Mutating an antibody Fv against a FeoA-like protein

The target was a ferrous iron transporter FeoA-like domain-containing protein from Candidatus Izimaplasma, possibly represented here by a single domain.

Target sequence: MNITDLNKFDKAVIVAFNGIGKEFRSRLMDMGIYENAHVVLLNKLSFGSLYLIEVDDIEICMRKADAIKIEVQK

Starting Fv: VH: QVQLVESGGGVVQPGRSLRLSCAASGFTFSNYEMHWVRQAPGKGLEWVALISDNGGRQYYSDSVKGRFTISRDNSKNTLYLQLKSLRPDDTAVYYCVGQDSDRPGIGLEHWGQGTLVTVSS VL: DIQMTQSPSSLSASIGDRVTITCRASRHIIAAVNWYQHKPGRAPKLLIYEASTLEAGVPSRFSGSGSGTDFTFTISSLQPEDFATYYCQQGLRAPYAFGGGTKVDIK

Predicted complex (target, then binder):
């Protein structure tokens, strides 16, 4: 499952990044988005096109197209 | 015919406790994030707390954090608010509120009529 | 935490007037603002969500706009049944917050 499969306030663990290059993965890690990180889905906005997540106390907003690439396990 | 019916309000002394209940019907309760919102006499609306649809996450306003506990029992379609260490400024009408967790960006959709809590010496 | 500053706190207007109410968020909240109508002795009612989307059954004279930090709510032609207090509310993330409210009195 990926971030877009979560319901609001679900907790999950990042297990993989699918379909992203090395540079983009590095940028995600710099933002606090890394394998084995714990995430909470805080909100879905703009008719499901934006996902607001929290990783360790860091708030991150991403488009659905990017959220799909982040595989999680509940 | 969505219904949210609050109960358990009353007059209490400062420092005492109350437990509010909200009975839900006419919708799938376990699909809803549930909130408490209050209004003190002559004041505006104040958001108090929420609990996620499965009960796994709770959030509180700073004014009640550490004193109030929100909970739910999905098998009974019931939302609760435990109010401890009550103060006179907790005097308010307390509303039970439902928000559909499957509708992105929706506001606070379903409101009960409220139950009055009065804290006075 | 996100604060919502609502203005004015009260206003008086005639039937048929355009009424405009504003809210400012203390930080960027995208378009995550909701608007409510509250009449004495009744439960609050959701009118608008995500800044500009009308809830089902809400008359088209109600509208909302804005994004980021500055949001506007408008009644295009005030009707007698619009006597109420109106609240904005940030819906981005908990802890949620309401604006201070705007009481609309009909002259």
């Amino acid at each position: 499952m990926n971030i877009t499969d979560l319901n609001k306030f679900d907790k999950a663990v990042i297990v993989a990044f699918n379909g992203i290059g090395k540079e983009f993965r590095s940028r995600l890690m710099d933002m606090g988005i890394y394998e084995n990180a714990h995430v909470v889905l805080l909100n879905k906005l703009s008719f499901g096109s934006l996902y607001l997540i929290e990783v360790d106390d860091i708030e991150i907003c991403m488009r659905k197209a990017d959220a799909i690439k982040i595989e999680v396990q509940k | 015919q969505v219904q949210l019916v609050e109960s358990g309000g009353g007059v209490v002394q400062p420092g005492r406790s109350l437990r509010l209940s909200c009975a839900a019907s006419g919708f799938t309760f376990s699909n809803y994030e549930m909130h408490w919102v209050r209004q003190a006499p002559g004041k505006g609306l104040e958001w108090v707390a929420l609990i996620s649809d499965n009960g796994g996450r709770q959030y509180y306003s700073d004014s009640v954090k550490g004193r109030f506990t929100i909970s739910r029992d999905n098998s009974k379609n019931t939302l609760y608010l435990q109010l401890k260490s009550l103060r006179p400024d907790d005097t308010a009408v307390y509303y039970c509120v439902g928000q559909d967790s499957d509708r992105p960006g929706i506001g606070l959709e379903h409101w009960g009529q409220g139950t009055l809590v009065t804290v006075s010496s | 935490d996100i604060q919502m500053t609502q203005s004015p706190s009260s206003l008086s207007a005639s039937i048929g007037d355009r009424v405009t109410i504003t809210c400012r968020a203390s930080r960027h909240i995208i378009a995550a603002v909701n608007w409510y109508q509250h009449k004495p002795g009744r439960a609050p009612k959701l009118l608008i969500y995500e800044a500009s989307t009308l809830e089902a059954g809400v008359p088209s004279r109600f509208s909302g706009s804005g994004s980021g930090t500055d949001f506007t709510f408008t009644i295009s032609s005030l009707q007698p049944e619009d006597f109420a207090t109106y609240y904005c509310q940030q819906g981005l993330r908990a802890p949620y917050a309401f604006g201070g409210g705007t009481k609309v009195d009909i002259k």

The site comprised the loop residues Asn7, Lys8, Ser46 and Phe47, together with strand residues including Phe9, Lys11, Leu42 to Leu45, Leu52, Glu54 and Glu59. Antibody residues are marked HC (heavy chain) or LC (light chain) and numbered sequentially along each chain; unmarked residues belong to the target. All structures were predicted, and every effect on binding was judged from a modelled interface's score rather than measured. The starting Fv served as the first lead.

1. Mutating LC Leu92 to Phe in CDR-L3 left computed binding about level. The ring kept the leucine's packing against Leu52 and also reached Leu45, while the backbone hydrogen bond to Asn43 survived. A backbone hydrogen bond between HC Gly105 and Lys44 disappeared, perhaps offsetting the added packing. The mutation was not kept.

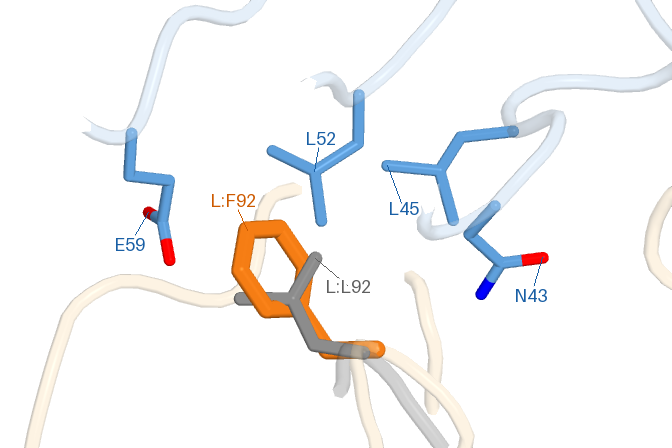
LC Leu92 to Phe near Asn43, Leu45, Leu52 and Glu59, with the old side chain gray, the new one orange and target residues blue. Only one of the repeated predictions is pictured each time, with dashes for its possible hydrogen bonds; only those that persist from model to model count as bonds in the text.

2. LC Tyr96 to Trp, also in CDR-L3, scored about the same as the current lead and was set aside. Tyrosine had hydrogen-bonded to Lys8, whereas tryptophan only grazed Lys8 and Asn43. That bond appeared dispensable, at least with another aromatic residue in place.

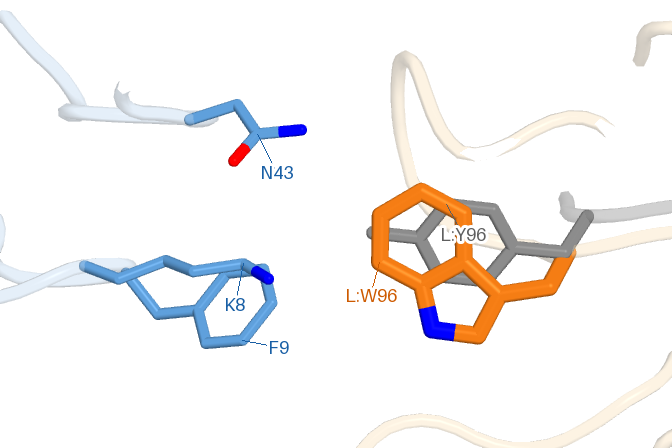
LC Tyr96 to Trp beside Lys8, Phe9 and Asn43.

3. LC Arg93 to His was predicted to diminish binding sharply. This CDR-L3 arginine had formed salt bridges with both Glu54 and Glu59. Histidine, shorter and mostly uncharged, managed a hydrogen bond to Glu59 and packing on Leu52, apparently poor compensation on so acidic a patch.

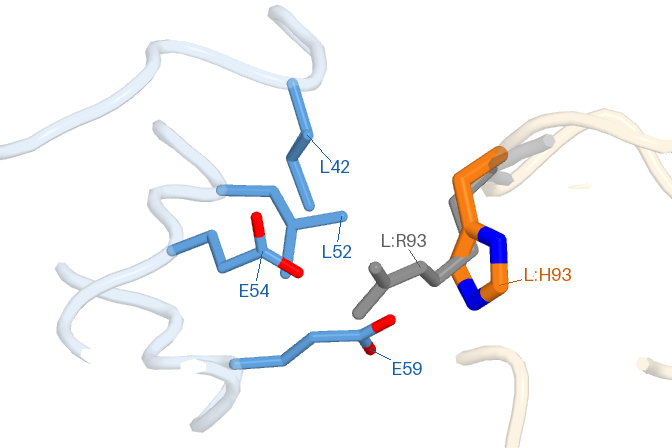
LC Arg93 to His among Leu42, Leu52, Glu54 and Glu59.

4. Combining HC Tyr59 to Ser with LC Tyr96 to Ile gave a design far inferior by the score. The CDR-H2 tyrosine had rested against Phe9 and the light-chain tyrosine had bonded to Lys8; neither replacement held a steady contact. HC Glu33 also stopped packing on Lys8. Removing both rings probably loosened the hold on these neighboring residues.

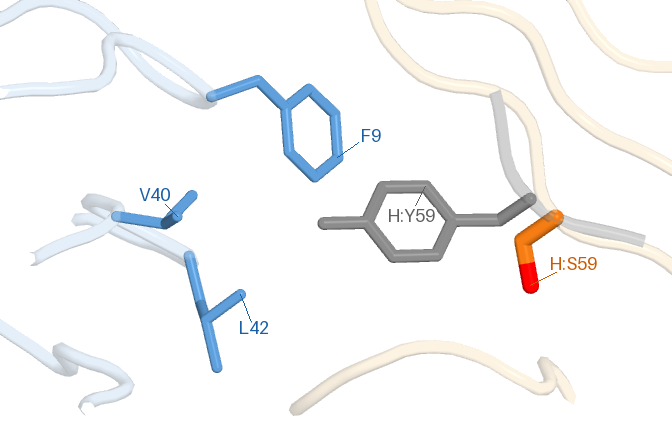
HC Tyr59 to Ser with Phe9, Val40 and Leu42.

5. With LC Arg93 to Thr, computed binding went down. Threonine merely brushed Leu42, Leu52 and Glu59, and both salt bridges were gone. As with histidine, the loss of a long, positive side chain was the likely cause, although the contacts did not explain why threonine cost less.

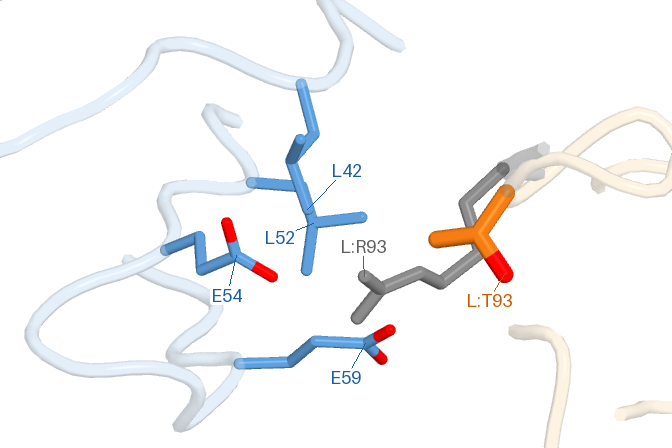
LC Arg93 to Thr facing Leu42, Leu52, Glu54 and Glu59.

6. LC Gly91 to Ile together with LC Arg93 to Gly lowered the score drastically. These CDR-L3 positions had supplied a backbone hydrogen bond to Asn43 and the glutamate salt bridges, respectively. The mutant could not be placed reliably on the target, so its contacts were unknown. Losing the arginine was one plausible cause, and crowding by isoleucine another.

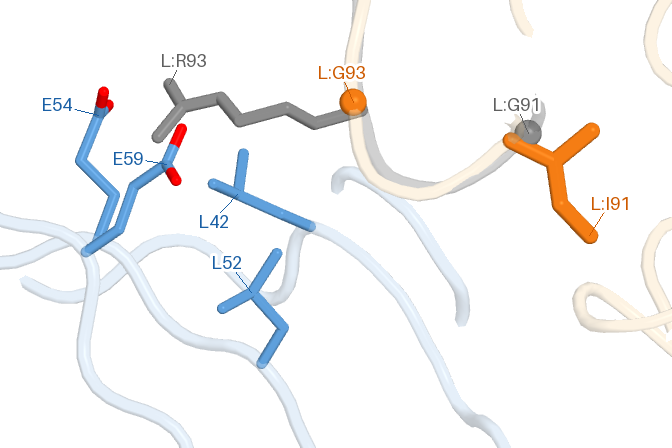
LC Arg93 to Gly and LC Gly91 to Ile, shown with Leu42, Leu52, Glu54 and Glu59.

7. HC Arg57 to Gln, paired with LC Ile30 to Leu, was predicted to boost binding. The CDR-H2 arginine had packed on Phe9, Lys11 and Val40, bringing its positive charge close to that of Lys11. Neutral glutamine retained the Phe9 contact without that repulsion. In CDR-L1, leucine gave up isoleucine's packing on Leu50 and lightly touched Leu45 and Cys61, while LC Arg93 gained packing on Leu42. Charge relief was a reasonable explanation, though neither mutation was tested alone. This design became the current lead.

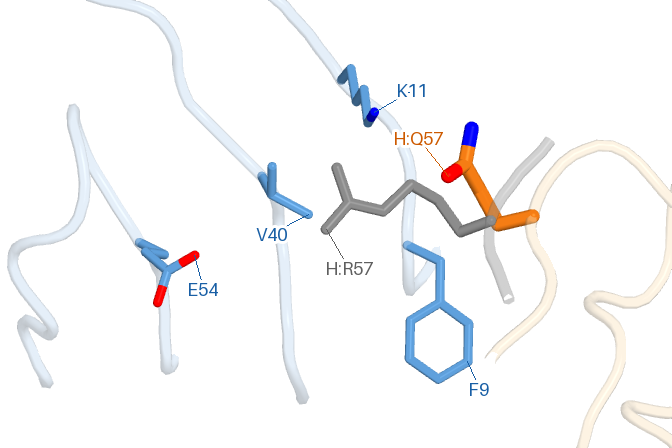
HC Arg57 to Gln near Phe9, Lys11, Val40 and Glu54.

8. Computed binding fell steeply with LC Gly91 to Ser and LC Leu92 to Ile. Both positions kept their backbone hydrogen bonds to Asn43, but isoleucine packed on Leu45 instead of Leu52, and LC Glu50 lost its packing on Leu45. Replacing a glycine and adding a β-branched neighbor may have strained the loop; the contact shifts alone hardly accounted for so large a drop.

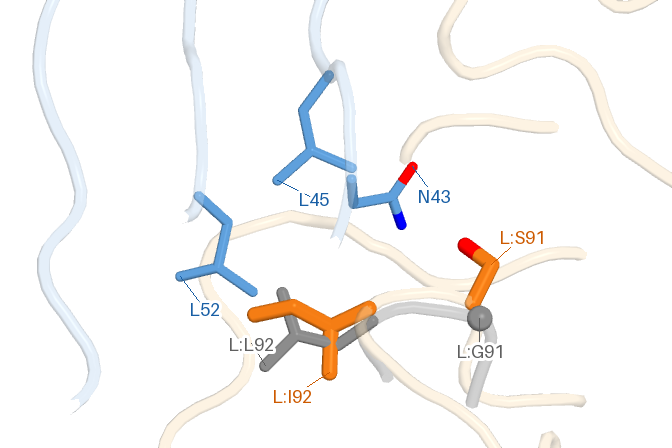
LC Leu92 to Ile and LC Gly91 to Ser alongside Asn43, Leu45 and Leu52.

9. The design carrying LC Ala32 to Tyr and LC Leu92 to Met was markedly inferior by the score. In CDR-L1, where alanine had scarcely reached Leu45, tyrosine packed on it and hydrogen-bonded to Ser46. However, methionine lost the Leu52 packing, HC Ser52 left Phe9, and HC Gly105 lost its bond to Lys44. The bulky ring may have gained local contacts by displacing the target.

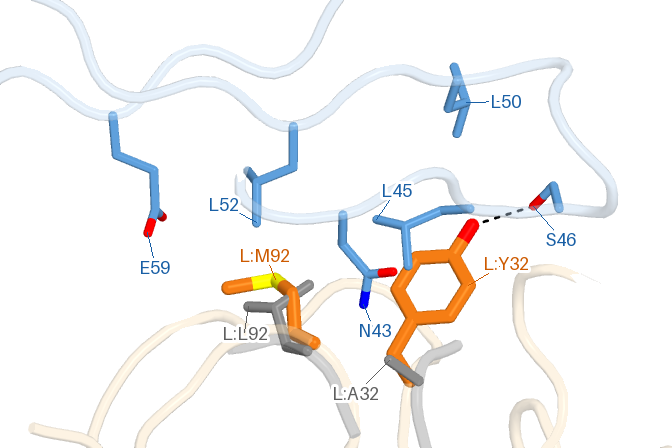
LC Leu92 to Met and LC Ala32 to Tyr with Asn43, Leu45, Ser46, Leu50, Leu52 and Glu59.

10. HC Ser52 to Arg plus LC Thr53 to Asp was predicted to diminish binding. The CDR-H2 arginine preserved serine's packing on Phe9 and added a salt bridge to Asp10 and hydrogen bonds to the backbone of Lys8 and Phe9. In CDR-L2, aspartate packed on Phe47, which threonine had only skimmed. These gains left the outcome unexplained, though stripping water from two charged groups could have been costly.

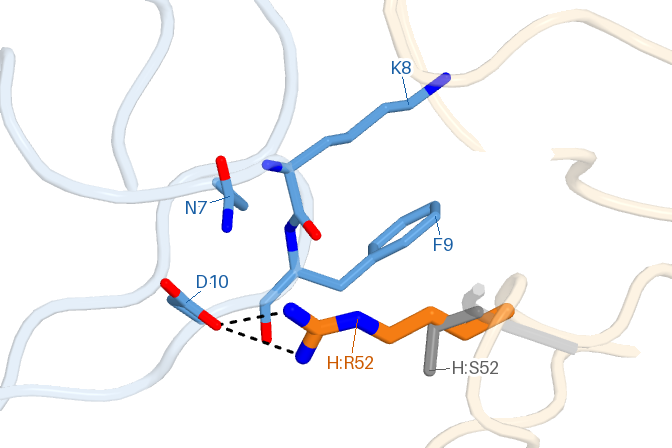
HC Ser52 to Arg beside Asn7, Lys8, Phe9 and Asp10.

11. When LC Arg27 to His was joined with LC Leu92 to Glu, computed binding went down substantially. Histidine abandoned the salt bridge from CDR-L1 to Glu59. The new glutamate still bonded to Asn43 through its backbone and packed on Leu52, but placed a negative charge near Glu59. Both mutations thus seemed electrostatically ill suited to this patch.

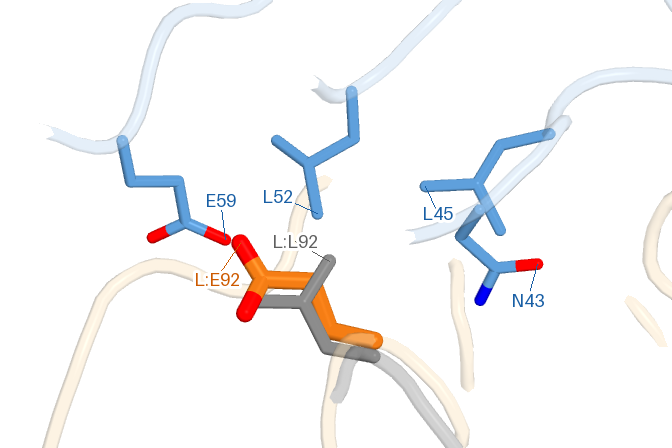
LC Leu92 to Glu near Asn43, Leu45, Leu52 and Glu59.

12. HC Ser101 to Gln with LC Leu92 to Phe proved superior by the score. In CDR-H3, glutamine just reached Lys8, where serine had made no lasting contact. Phenylalanine kept the Asn43 bond and extended leucine's packing from Leu52 to Leu45 and Glu59, while LC Tyr49, LC Glu50 and LC Thr53 settled against Phe47. Since phenylalanine alone had made little difference in design 1, the gain may have depended on the glutamine or the mutations from design 7. Both new mutations entered the current lead.

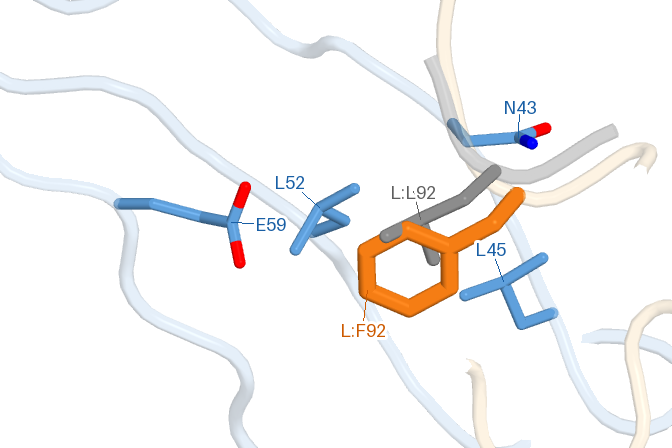
LC Leu92 to Phe against Asn43, Leu45, Leu52 and Glu59.

13. HC Tyr59 to Val and LC Arg27 to Asn together reduced computed binding. Valine only grazed Phe9, on which tyrosine had packed, and asparagine lost the Glu59 salt bridge. LC Arg93 also lost its bridge to Glu54. Both parts of the site were disturbed, so the cost could not be assigned to either mutation.

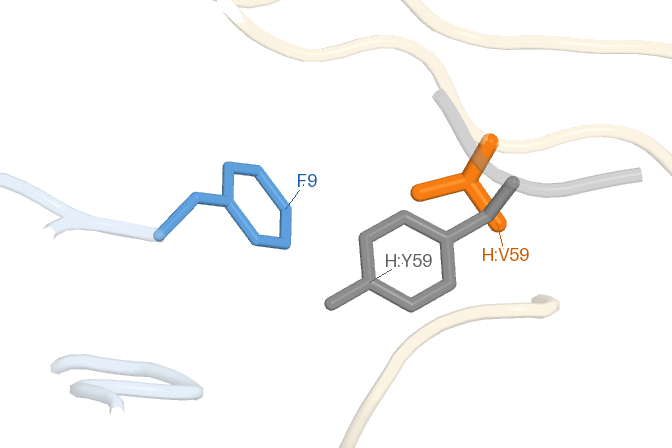
HC Tyr59 to Val opposite Phe9.

14. A design with HC Leu50 to Phe and LC Thr53 to Asn was inferior by the score. The CDR-H2 phenylalanine contacted Lys8 as well as leucine's partner Phe9, but HC Glu33 stopped packing on both, suggesting crowding. Asparagine lost threonine's contact with Phe47, and LC Glu50 also withdrew from that ring.

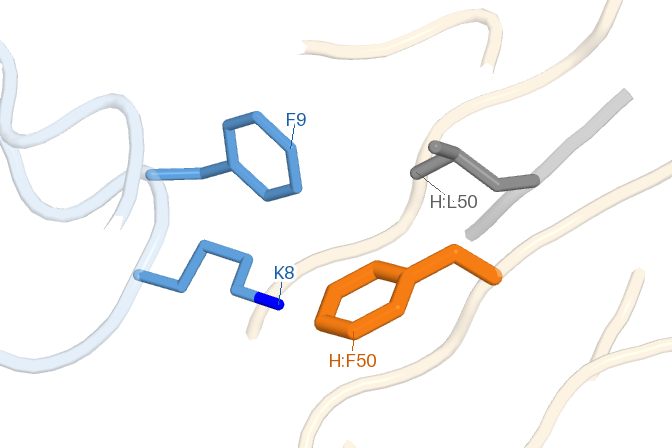
HC Leu50 to Phe next to Lys8 and Phe9.

15. For HC Glu33 to Met in CDR-H1, the prediction was diminished binding. Methionine packed on Lys8 and Phe9 as glutamate had, but could not form the salt bridge to Lys8. LC Tyr96 lost its bond to the same lysine. New contacts from HC Asp53 and HC Gln101 to Asn7 did not compensate, suggesting that the negative charge mattered.

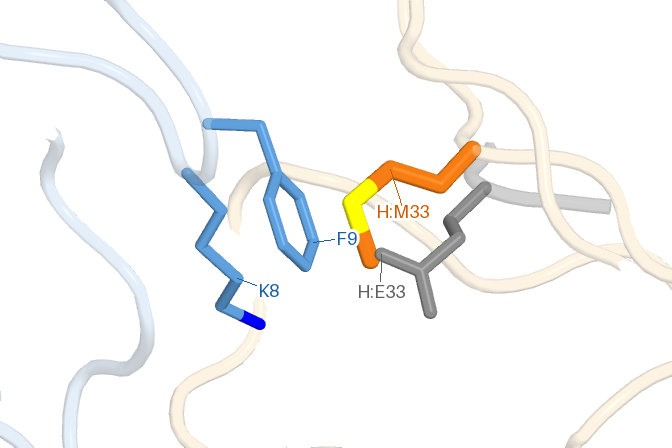
HC Glu33 to Met with Lys8 and Phe9.

16. Computed binding went up with HC Asp53 to Ile. The aspartate in this CDR-H2 position had no stable partner on the target, whereas isoleucine packed on Asn7, and no other contact changed. Exchanging an unpaired charge for nonpolar surface probably improved the fit at the rim. This design became the current lead.

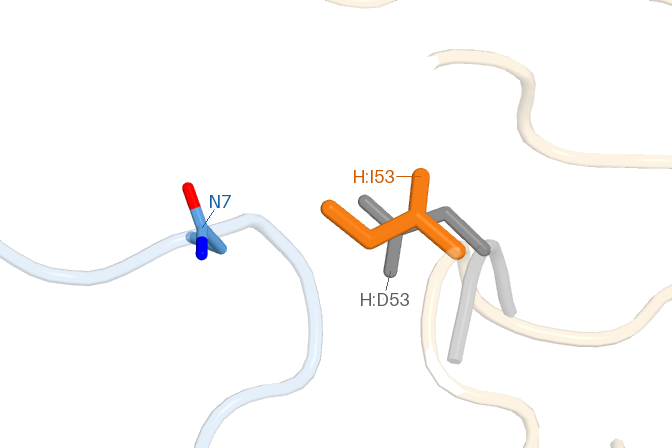
HC Asp53 to Ile beside Asn7.

17. HC Gly105 to Leu, combined with LC Phe92 to Gln, was predicted to diminish binding. The CDR-H3 glycine had lightly touched Phe47, and leucine found no steady partner. Glutamine retained the backbone bond to Asn43 but gave up all packing on Leu45, Leu52 and Glu59, a plausible source of the decline.

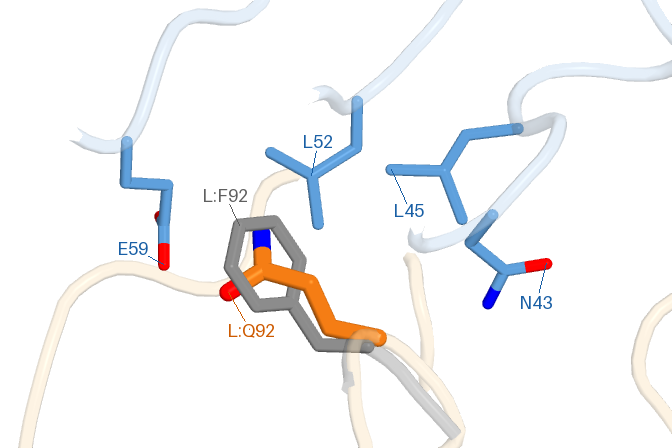
LC Phe92 to Gln among Asn43, Leu45, Leu52 and Glu59.

18. HC Ser52 to Tyr sent computed binding sharply down. Serine had packed only on Phe9, and tyrosine added Asn7 and Lys8. In exchange, HC Glu33 lost its packing on Lys8 and Phe9, and HC Ile53 lost Asn7. The ring apparently displaced its neighbors, consistent with a preference for a small residue here.

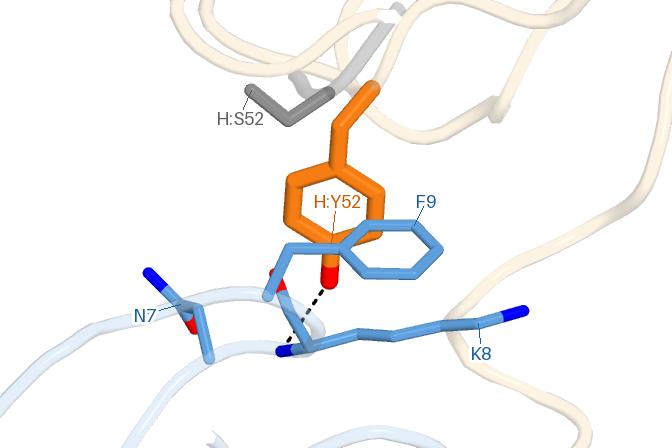
HC Ser52 to Tyr against Asn7, Lys8 and Phe9.

Design 16 was the best overall, far superior to the starting Fv by the score and with a confidently predicted interface. It carried HC Asp53 to Ile, HC Arg57 to Gln, HC Ser101 to Gln, LC Ile30 to Leu and LC Leu92 to Phe.

Final Fv: VH: QVQLVESGGGVVQPGRSLRLSCAASGFTFSNYEMHWVRQAPGKGLEWVALISINGGQQYYSDSVKGRFTISRDNSKNTLYLQLKSLRPDDTAVYYCVGQDQDRPGIGLEHWGQGTLVTVSS VL: DIQMTQSPSSLSASIGDRVTITCRASRHILAAVNWYQHKPGRAPKLLIYEASTLEAGVPSRFSGSGSGTDFTFTISSLQPEDFATYYCQQGFRAPYAFGGGTKVDIK

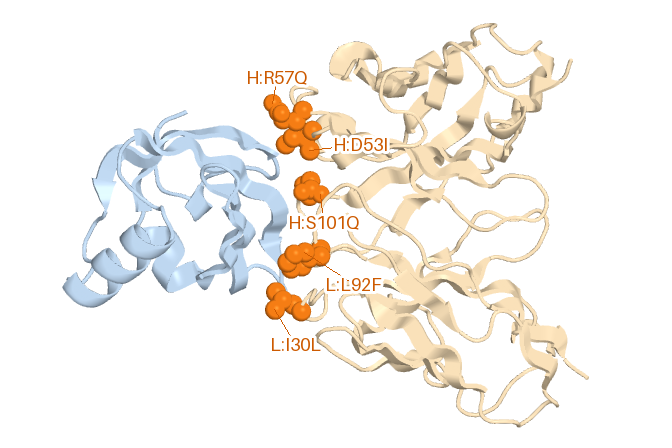
The final complex, with the target pale blue, the Fv pale orange and mutated side chains as orange spheres.

Around Asn7, Lys8 and Phe9, the predictions favored an acidic HC Glu33, a small HC Ser52 and a nonpolar HC Ile53. Paired mutations also pointed, less directly, to keeping HC Leu50 and the aromatic HC Tyr59 against Phe9, with neutral HC Gln57 near Lys11. On the light chain, the predictions favored the long, positive LC Arg93 for Glu54 and Glu59, probably supported by LC Arg27. The leading designs bonded to Asn43 through the backbone of LC Gly91 and a hydrophobic Leu or Phe at LC position 92, and the best also covered Phe47 with LC Tyr49, LC Glu50 and LC Thr53. The changes to avoid, by these predictions, were breaking the salt bridges, placing like charges near Lys11 or Glu59, and adding bulk that won new contacts at the expense of established ones.